# Editing a minibinder against a Cryobacterium DUF4913 domain-containing protein

Target sequence: MAEYDDHGSPVGDEETIDVRQMFLDWLTNHLSTVEVIGTKPTPWCTQWWLHPEVVARFKALWQASMQADASVMDGDAGAVSSWWINHWDRHAATIFDSTNGPFRDCDADQGHLHRRKDKLAGVIPITLPTEDMPL

Starting binder, 73 residues: GLSEAQTRNAMRDLAKAVVEGGLIVPGAKYILLELFKKHGVELSKEERKKAGRRLERFIEEAAERAERERRRQ

A model of the two together, with the target as the first chain:
Amino acid sequence: MAEYDDHGSPVGDEETIDVRQMFLDWLTNHLSTVEVIGTKPTPWCTQWWLHPEVVARFKALWQASMQADASVMDGDAGAVSSWWINHWDRHAATIFDSTNGPFRDCDADQGHLHRRKDKLAGVIPITLPTEDMPL
Amino acid sequence: GLSEAQTRNAMRDLAKAVVEGGLIVPGAKYILLELFKKHGVELSKEERKKAGRRLERFIEEAAERAERERRRQ
Repeated sequence: MAEYDDHGSPVGDEETIDVRQMFLDWLTNHLSTVEVIGTKPTPWCTQWWLHPEVVARFKALWQASMQADASVMDGDAGAVSSWWINHWDRHAATIFDSTNGPFRDCDADQGHLHRRKDKLAGVIPITLPTEDMPL
Repeated sequence: GLSEAQTRNAMRDLAKAVVEGGLIVPGAKYILLELFKKHGVELSKEERKKAGRRLERFIEEAAERAERERRRQ
């Protein structure tokens, strides 16, 4: 039986879990496995973390994937397939939409929101009701 | 193997990630089990359930601490 960690260090009395790094490792691996169809480059932003919606969607996908893996371990053999169809496909359709997606004005070489003069374009101008308005 | 102190530290870290970092509880349980597996610890189905309930208690304690900290600020 071999004992190890991701960095080859011996396990001591303190175990530190780096949830942020686990998410990034998952994301990097997952994105390396998905395939781009056709000749056009997939819309992308090299500073994808500057898109809060994208970060939220990737984190949700990661957490749902862990739930699916656990469900397979408990005998739900279709849970991972359902994750692809019901979670990944839906989010990917939005994230990588070249016309309407969050990366539509980004460029892998020129940067975050390169095609926009106002980098806040697309922000919803939220207003709040007064206290006397019923909700 | 994984010592008791290491287990407590891992559960504390995962509980904080749930309360403060938006990790869902099933994800925290999955990560804990993967940590045990990584260190060569094989848990029976009953032991996995017990570990999960213990982690839930850590989450409850972390949530209470976080609420108290918000009230002091």

The site on the target combines a loop, running from G12 to I17, with a helical surface that includes V19, M22, W62, Q63, M66 and D69. The binder's first helix lies against the target loop, its own loop meets target Q63, and its second helix covers the area around target M66.

All structures and binding effects described here are computed predictions, and none has been measured. Each round edits the working design, the best binder so far, and is compared with it. Edited residues always belong to the binder.

## Round 1

Should you prioritize L14→Y with L35→Y? No, predicted binding falls sharply. Binder L14, in the first helix, rests against target I17, and binder L35, in the second, against target E15. With two tyrosines, the binder cannot be placed reliably. The rings may be too bulky, though either edit could be responsible. Both leucines stay.

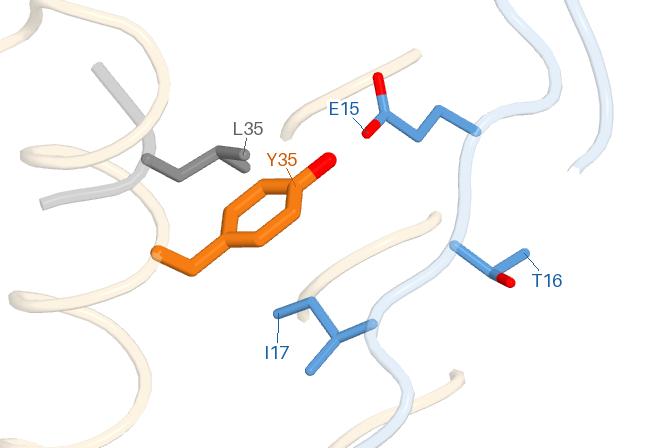
L35→Y beside target E15, T16 and I17, with the old side chain gray, the new one orange and target residues blue. Only one of the repeated predictions is pictured each time, with dashes for its possible hydrogen bonds; some don't hold up in repeat predictions, and the text doesn't count them.

## Round 2

How does I24→N rate? Beneficial, by prediction. In the binder loop, I24 lies against target Q63 and hydrogen-bonds to it through the backbone. Asparagine keeps both contacts and adds a side-chain hydrogen bond, while binder L23 loses its packing against that glutamine. Two amides can pair well, although the new bond need not be the cause of the gain. N24 enters the working design.

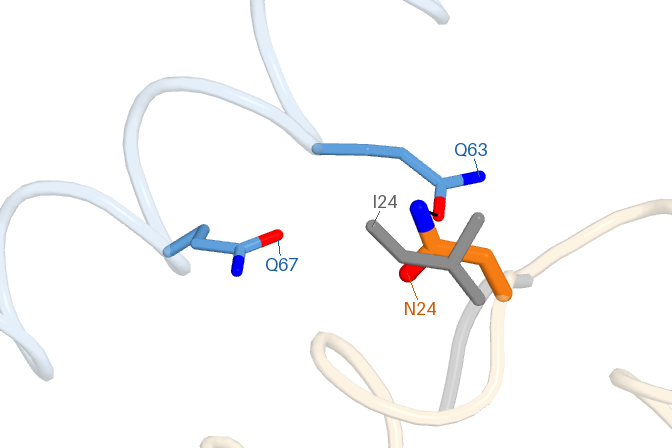
I24→N beside target Q63 and Q67.

## Round 3

Does N24→S with H39→N improve binding? No, it is predicted to make binding worse. Serine keeps both hydrogen bonds to target Q63 but no longer packs against it. In the second helix, N39 loses the histidine's faint contact with target E15. Either shorter side chain might account for the decline, and neither is kept.

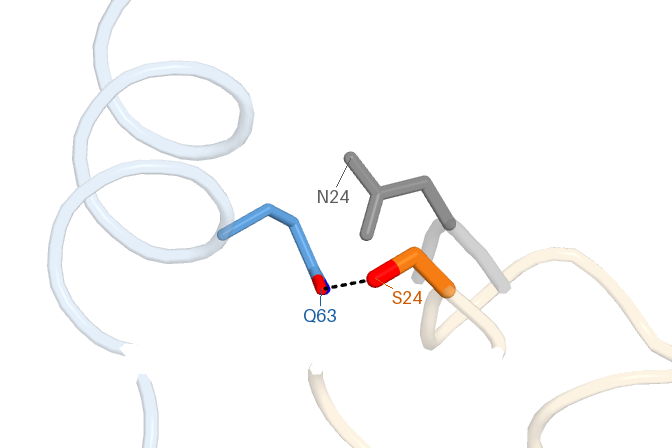
N24→S beside target Q63.

## Round 4

Should L14→F be a priority when choosing binders to make? No, expected binding drops steeply. Leucine sits against target I17, whereas the phenylalanine variant has no dependable bound arrangement. Both side chains are hydrophobic, so the likely difficulty is fitting a broad, rigid ring where a branched chain sat. L14 stays.

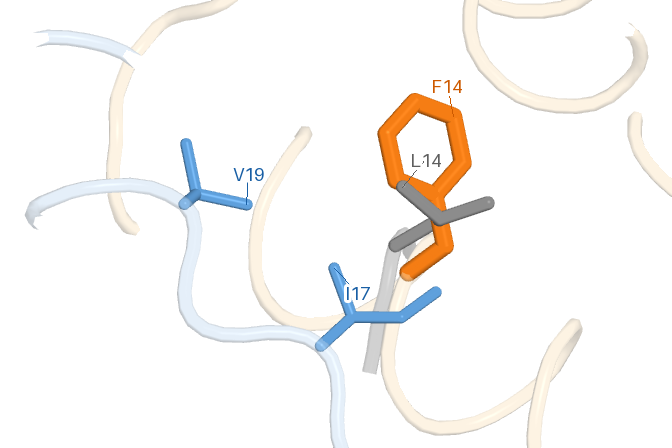
L14→F laid onto the earlier design's pose, beside target I17 and V19.

## Round 5

How would you rate Q6→Y with G22→T? Neutral, most likely. In the first helix, Y6 turns a glancing contact with target E15 into packing. In the loop, T22 leans on target K59 and makes a backbone hydrogen bond to target Q63. The binder shifts, bringing its L35 against target I17 but breaking its N24 side-chain bond to target Q63. Gains and losses may cancel, and the working design is unchanged.

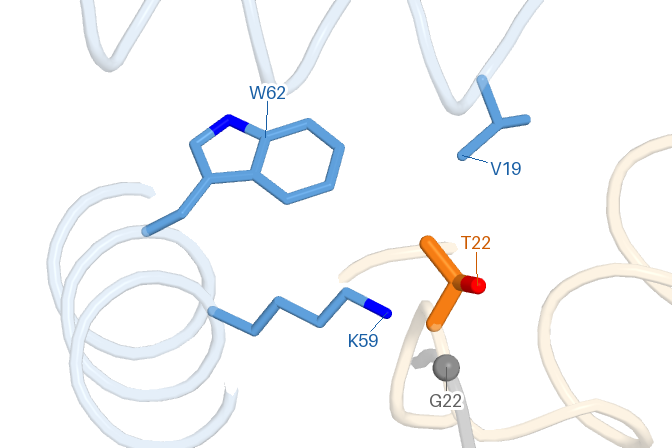
G22→T beside target V19, K59 and W62.

## Round 6

Does L23→A with Y30→F improve binding? No, modelled binding is worse. Binder L23 reaches from the loop to target V19 and W62, while alanine only grazes the surface. In the second helix, F30 retains tyrosine's packing against target M66, D69 and A70. Lost hydrophobic contact at position 23 is a plausible cause, but the missing hydroxyl could also matter. Both edits are dropped.

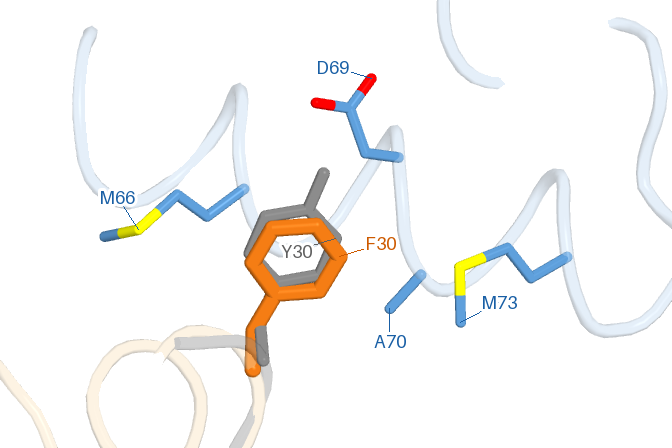
Y30→F beside target M66, D69, A70 and M73.

## Round 7

Should you prioritize N24→L? There is no particular reason to, as predicted binding is about the same. Leucine gives up the side-chain hydrogen bond to target Q63 while keeping the backbone bond and the packing. The extra bond therefore seems dispensable, and the contacts do not explain why isoleucine fares worse than either residue. N24 stays.

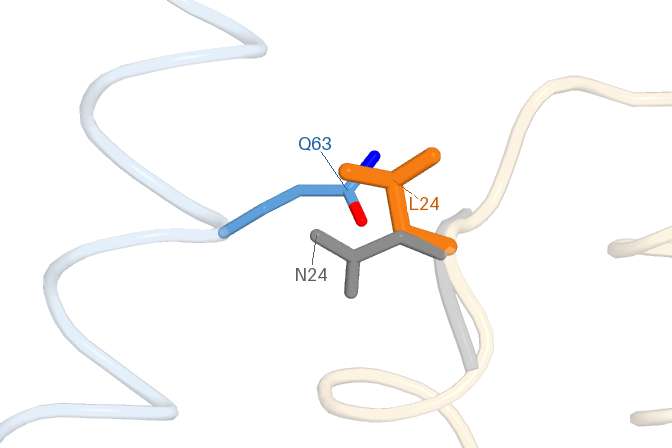
N24→L beside target Q63.

## Round 8

How does L23→Y with Y30→V rate? Very harmful, most likely. The working design covers target V19 and W62 with L23, and target M66, D69 and A70 with Y30. The variant finds no convincing placement. Crowding at one position and lost coverage at the other are both possible, and neither edit is carried forward.

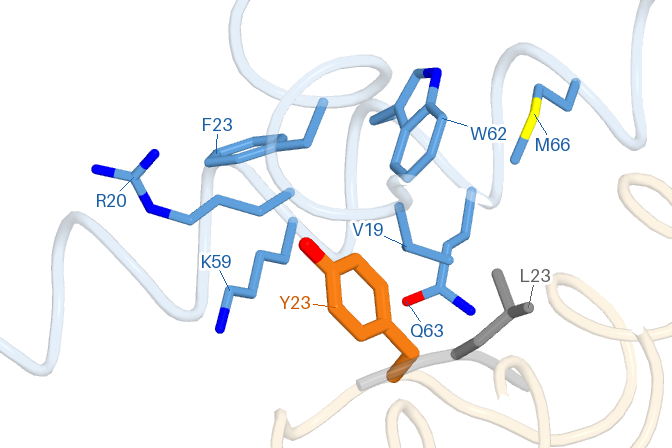
L23→Y among target V19, R20, F23, K59, W62, Q63 and M66.

## Round 9

Does L14→H with G22→N improve binding? No, computed binding weakens. Histidine still meets target I17, and N22 replaces glycine's faint contacts with packing against target V19 and a backbone hydrogen bond to target Q63. However, the binder moves, and its A17 comes away from target V19. A ring at position 14 may again fit poorly, though the pairing leaves that uncertain. The working design stands.

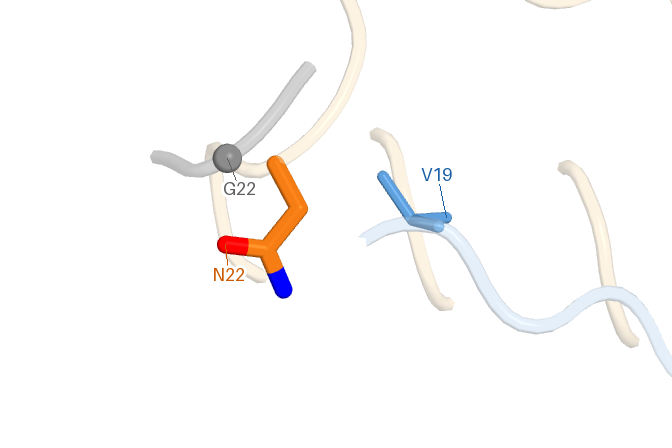
G22→N beside target V19.

## Round 10

Is N24→H worth prioritizing? No, predicted binding falls. Like asparagine, histidine lies against target Q63 and hydrogen-bonds to it through both backbone and side chain. These contacts offer no explanation for the loss, so matching interactions do not guarantee a matching outcome. N24 is retained.

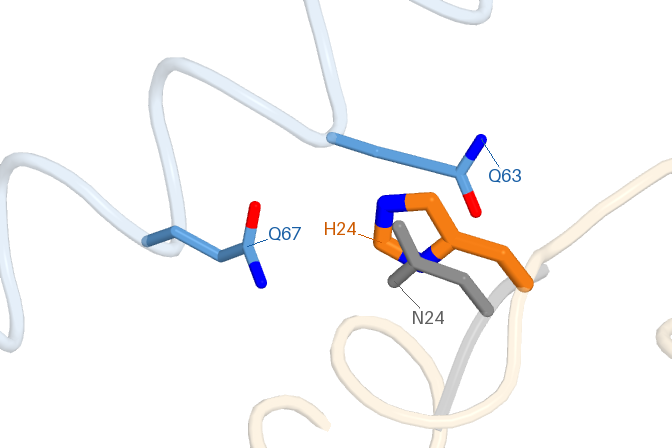
N24→H beside target Q63 and Q67.

## Round 11

How would you rate D13→Q with G22→E? Strongly beneficial, by prediction. In the first helix, binder D13 hydrogen-bonds to the backbone of target I17. Glutamine bonds to the backbone of both target E15 and I17, and packs against target T16 and I17. A longer, neutral amide, able to donate and accept hydrogen bonds, plausibly suits this acidic loop better than a carboxylate.

Binder E22 only brushes target V19, K59 and Q63. Elsewhere, binder R48 gains contact with target M73, and binder A17 loses its packing against target V19. The contacts point toward Q13, but the edits are not separated, and both join the working design.

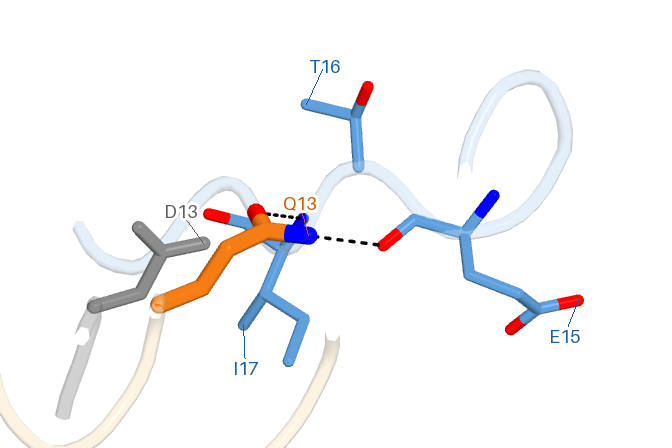
D13→Q beside target E15, T16 and I17.

## Round 12

Does R8→E improve binding? No, it is predicted to be roughly neutral. Neither side chain at this first-helix position makes a lasting contact with the target, which probably explains why reversing the charge matters so little. R8 stays.

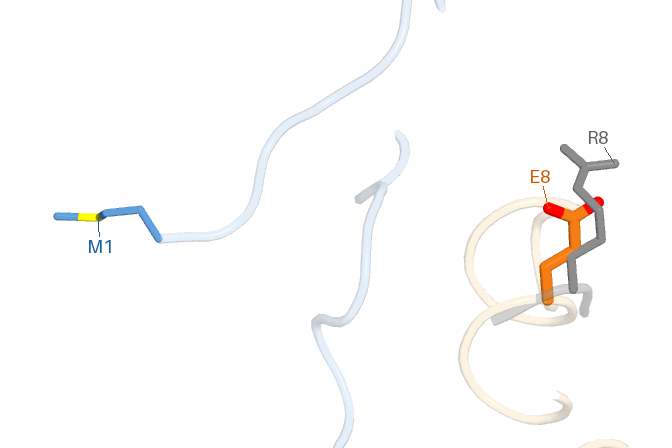
R8→E shown with target M1.

## Round 13

Should you prioritize A17→R with Y30→R? No, expected binding falls a long way. In the first helix, R17 packs against target V19, which alanine hardly reaches. R30 replaces tyrosine's hydrogen bond to target D69 with a salt bridge and still meets target M66, but loses target A70. A charge pair may be a poor substitute for the ring, or arginine may be awkward at position 17. Neither is kept.

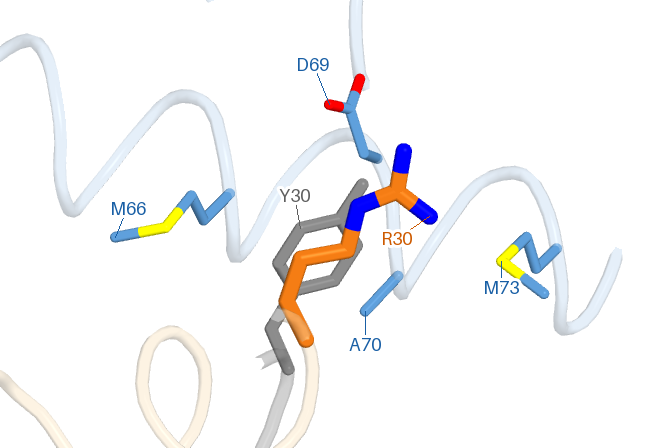
Y30→R beside target M66, D69, A70 and M73.

## Round 14

How does L14→F rate on the current working design? Very harmful, most likely. Phenylalanine does take leucine's place against target I17, but the binder shifts and its H39 loses a hydrogen bond to target E15. The same lone edit has now fared badly in two backgrounds, suggesting that the ring disturbs the fit. L14 remains.

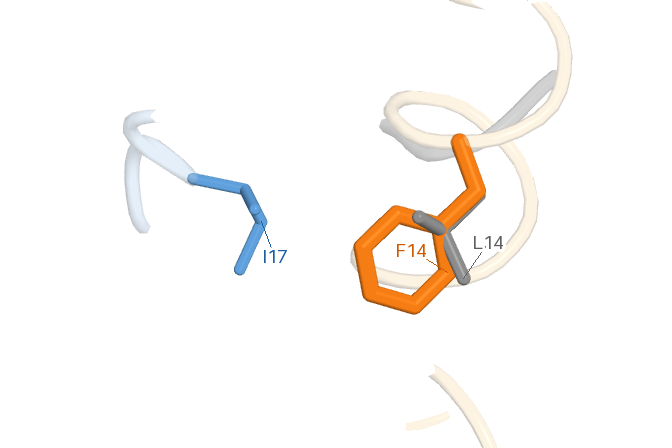
L14→F beside target I17.

## Round 15

Does Q13→S with I31→W improve binding? No, modelled binding is far worse. Binder Q13 holds the target loop's backbone, while binder I31, in the second helix, nestles against target M22, W62 and M66. No trustworthy complex emerges after the edits. Serine may be too short for the first role, or tryptophan too large for the second. Both are set aside.

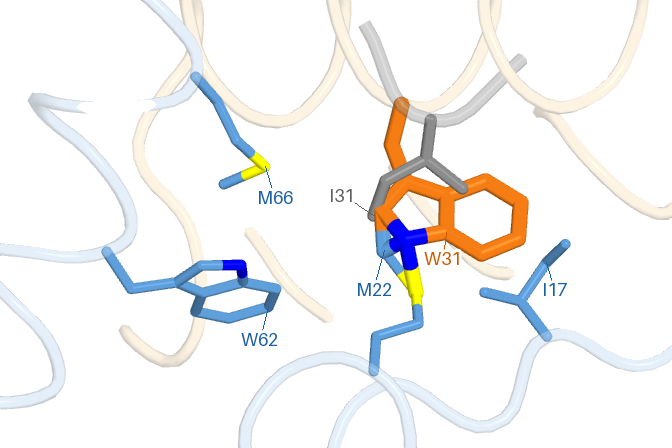
I31→W among target I17, M22, W62 and M66.

## Round 16

Should I31→K be a priority? No, predicted binding drops sharply. Lysine contacts target I17 and M22, leaving target W62 and M66 behind. As the binder shifts, its L23 moves from target V19 to M22 and M66, its Y30 loses target M66, and its N24 bonds differently to target Q63. This lone edit suggests that the hydrophobic patch accommodates a charge poorly. I31 stays.

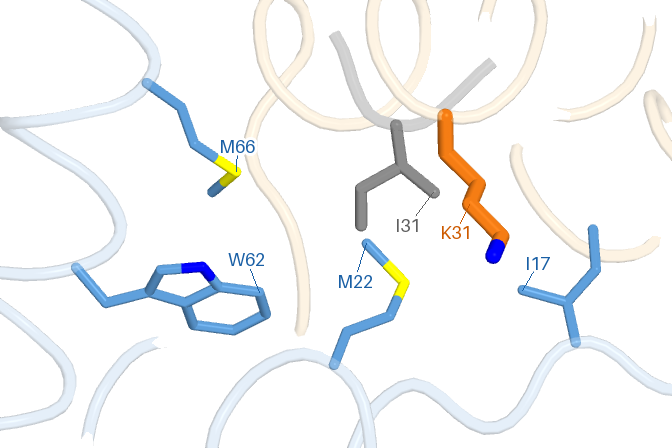
I31→K among target I17, M22, W62 and M66.

## Round 17

How would you rate Y30→K with I31→M? Severely harmful, by prediction. K30 forms a salt bridge with target D69 but has none of tyrosine's packing. M31 meets target I17 and M22 while missing target W62 and M66. The binder moves, its N24 changes its bonding to target Q63, and its R48 loses target M73 and D74. Shape may matter as much as hydrophobicity here, though the edits cannot be judged separately. Neither is adopted.

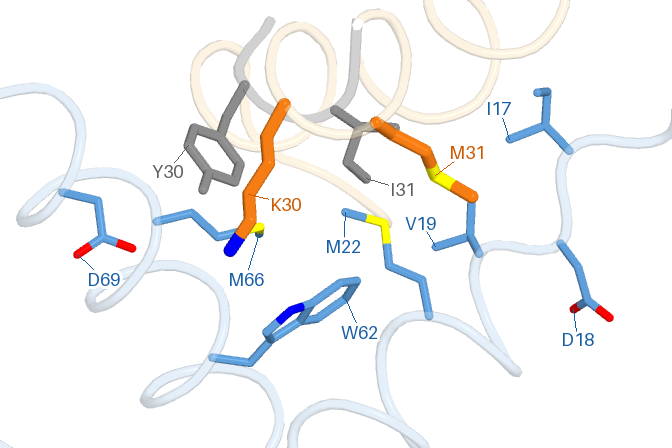
I31→M and Y30→K with target I17, D18, V19, M22, W62, M66 and D69.

## Round 18

Does N9→A with Q13→D improve binding? No, it is expected to make binding worse. In the first helix, A9 loses asparagine's light contacts with target V11 and E15. Aspartate at binder position 13 still rests against target I17 but lacks glutamine's hydrogen bonds to the loop backbone, and binder H39 loses its bond to target E15. This supports a role for Q13 without isolating it. N9 and Q13 stay.

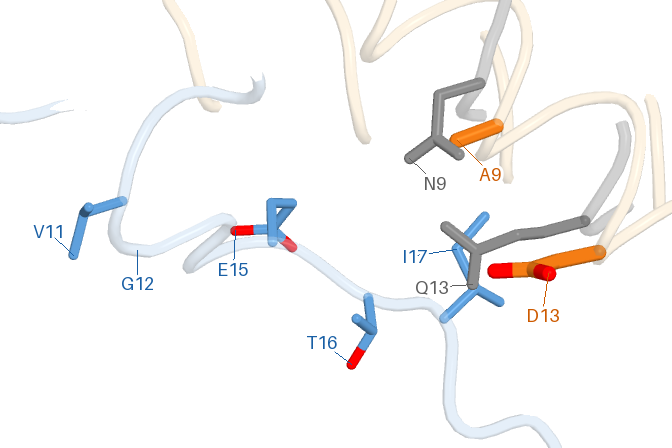
Q13→D and N9→A beside target V11, G12, E15, T16 and I17.

## Round 19

Should you prioritize A10→F with N24→L? Yes, predicted binding rises. In the first helix, alanine scarcely reaches target I17, whereas F10 packs against both target E15 and I17. Binder L35 also gains contact with target I17, and binder L24 preserves the backbone bond and packing at target Q63. Since N24→L alone is about neutral in round 7, the ring filling spare room is the likelier cause, although the background differs. Both edits enter the working design.

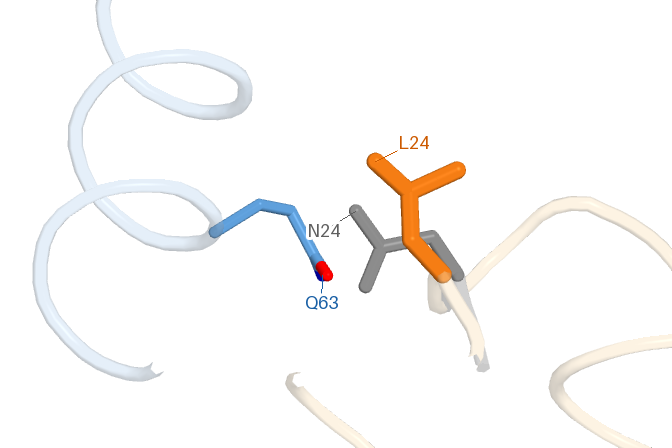
N24→L beside target Q63.

## What the target wants from a binder

The best design overall carries A10→F, D13→Q, G22→E and I24→L, and is predicted to bind far better than the start, with a confidently modelled interface.

Final sequence: GLSEAQTRNFMRQLAKAVVEGELLVPGAKYILLELFKKHGVELSKEERKKAGRRLERFIEEAAERAERERRRQ

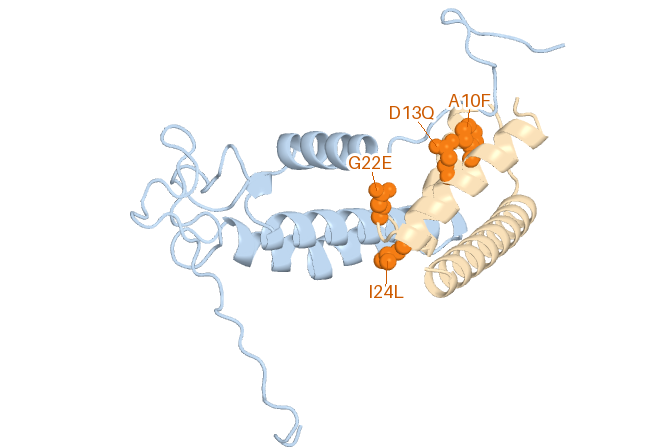
The whole final complex, with the target pale blue, the binder pale orange and the side chains that differ from the start as orange spheres.

Along the target loop, the predictions favor neutral amides that bond to the backbone, as binder N9 and Q13 do, and hydrophobic cover for target I17 from binder F10, L14 and L35. Binder K38 and H39 meet target E15 with a salt bridge and a hydrogen bond, respectively.

On the helical surface, they favor branched hydrophobic side chains, with binder L23 against target V19 and W62, and binder I31 against target M22, W62 and M66. Tyrosine appears preferred at binder position 30, although it is only ever edited alongside another residue. Binder position 24 bonds to target Q63 through its backbone and does about equally well as leucine or asparagine. Binder P26, against target Q67, and binder R48, against target M73 and D74, extend the interface but are untested.

The predictions argue most directly against phenylalanine at binder position 14, lysine at 31 and histidine at 24. Paired edits also advise against other rings at 14, against replacing L23 or I31, and against trading the Y30 ring for a salt bridge. Overall, they favor preserving this hydrophobic fit while adding contacts along the target loop.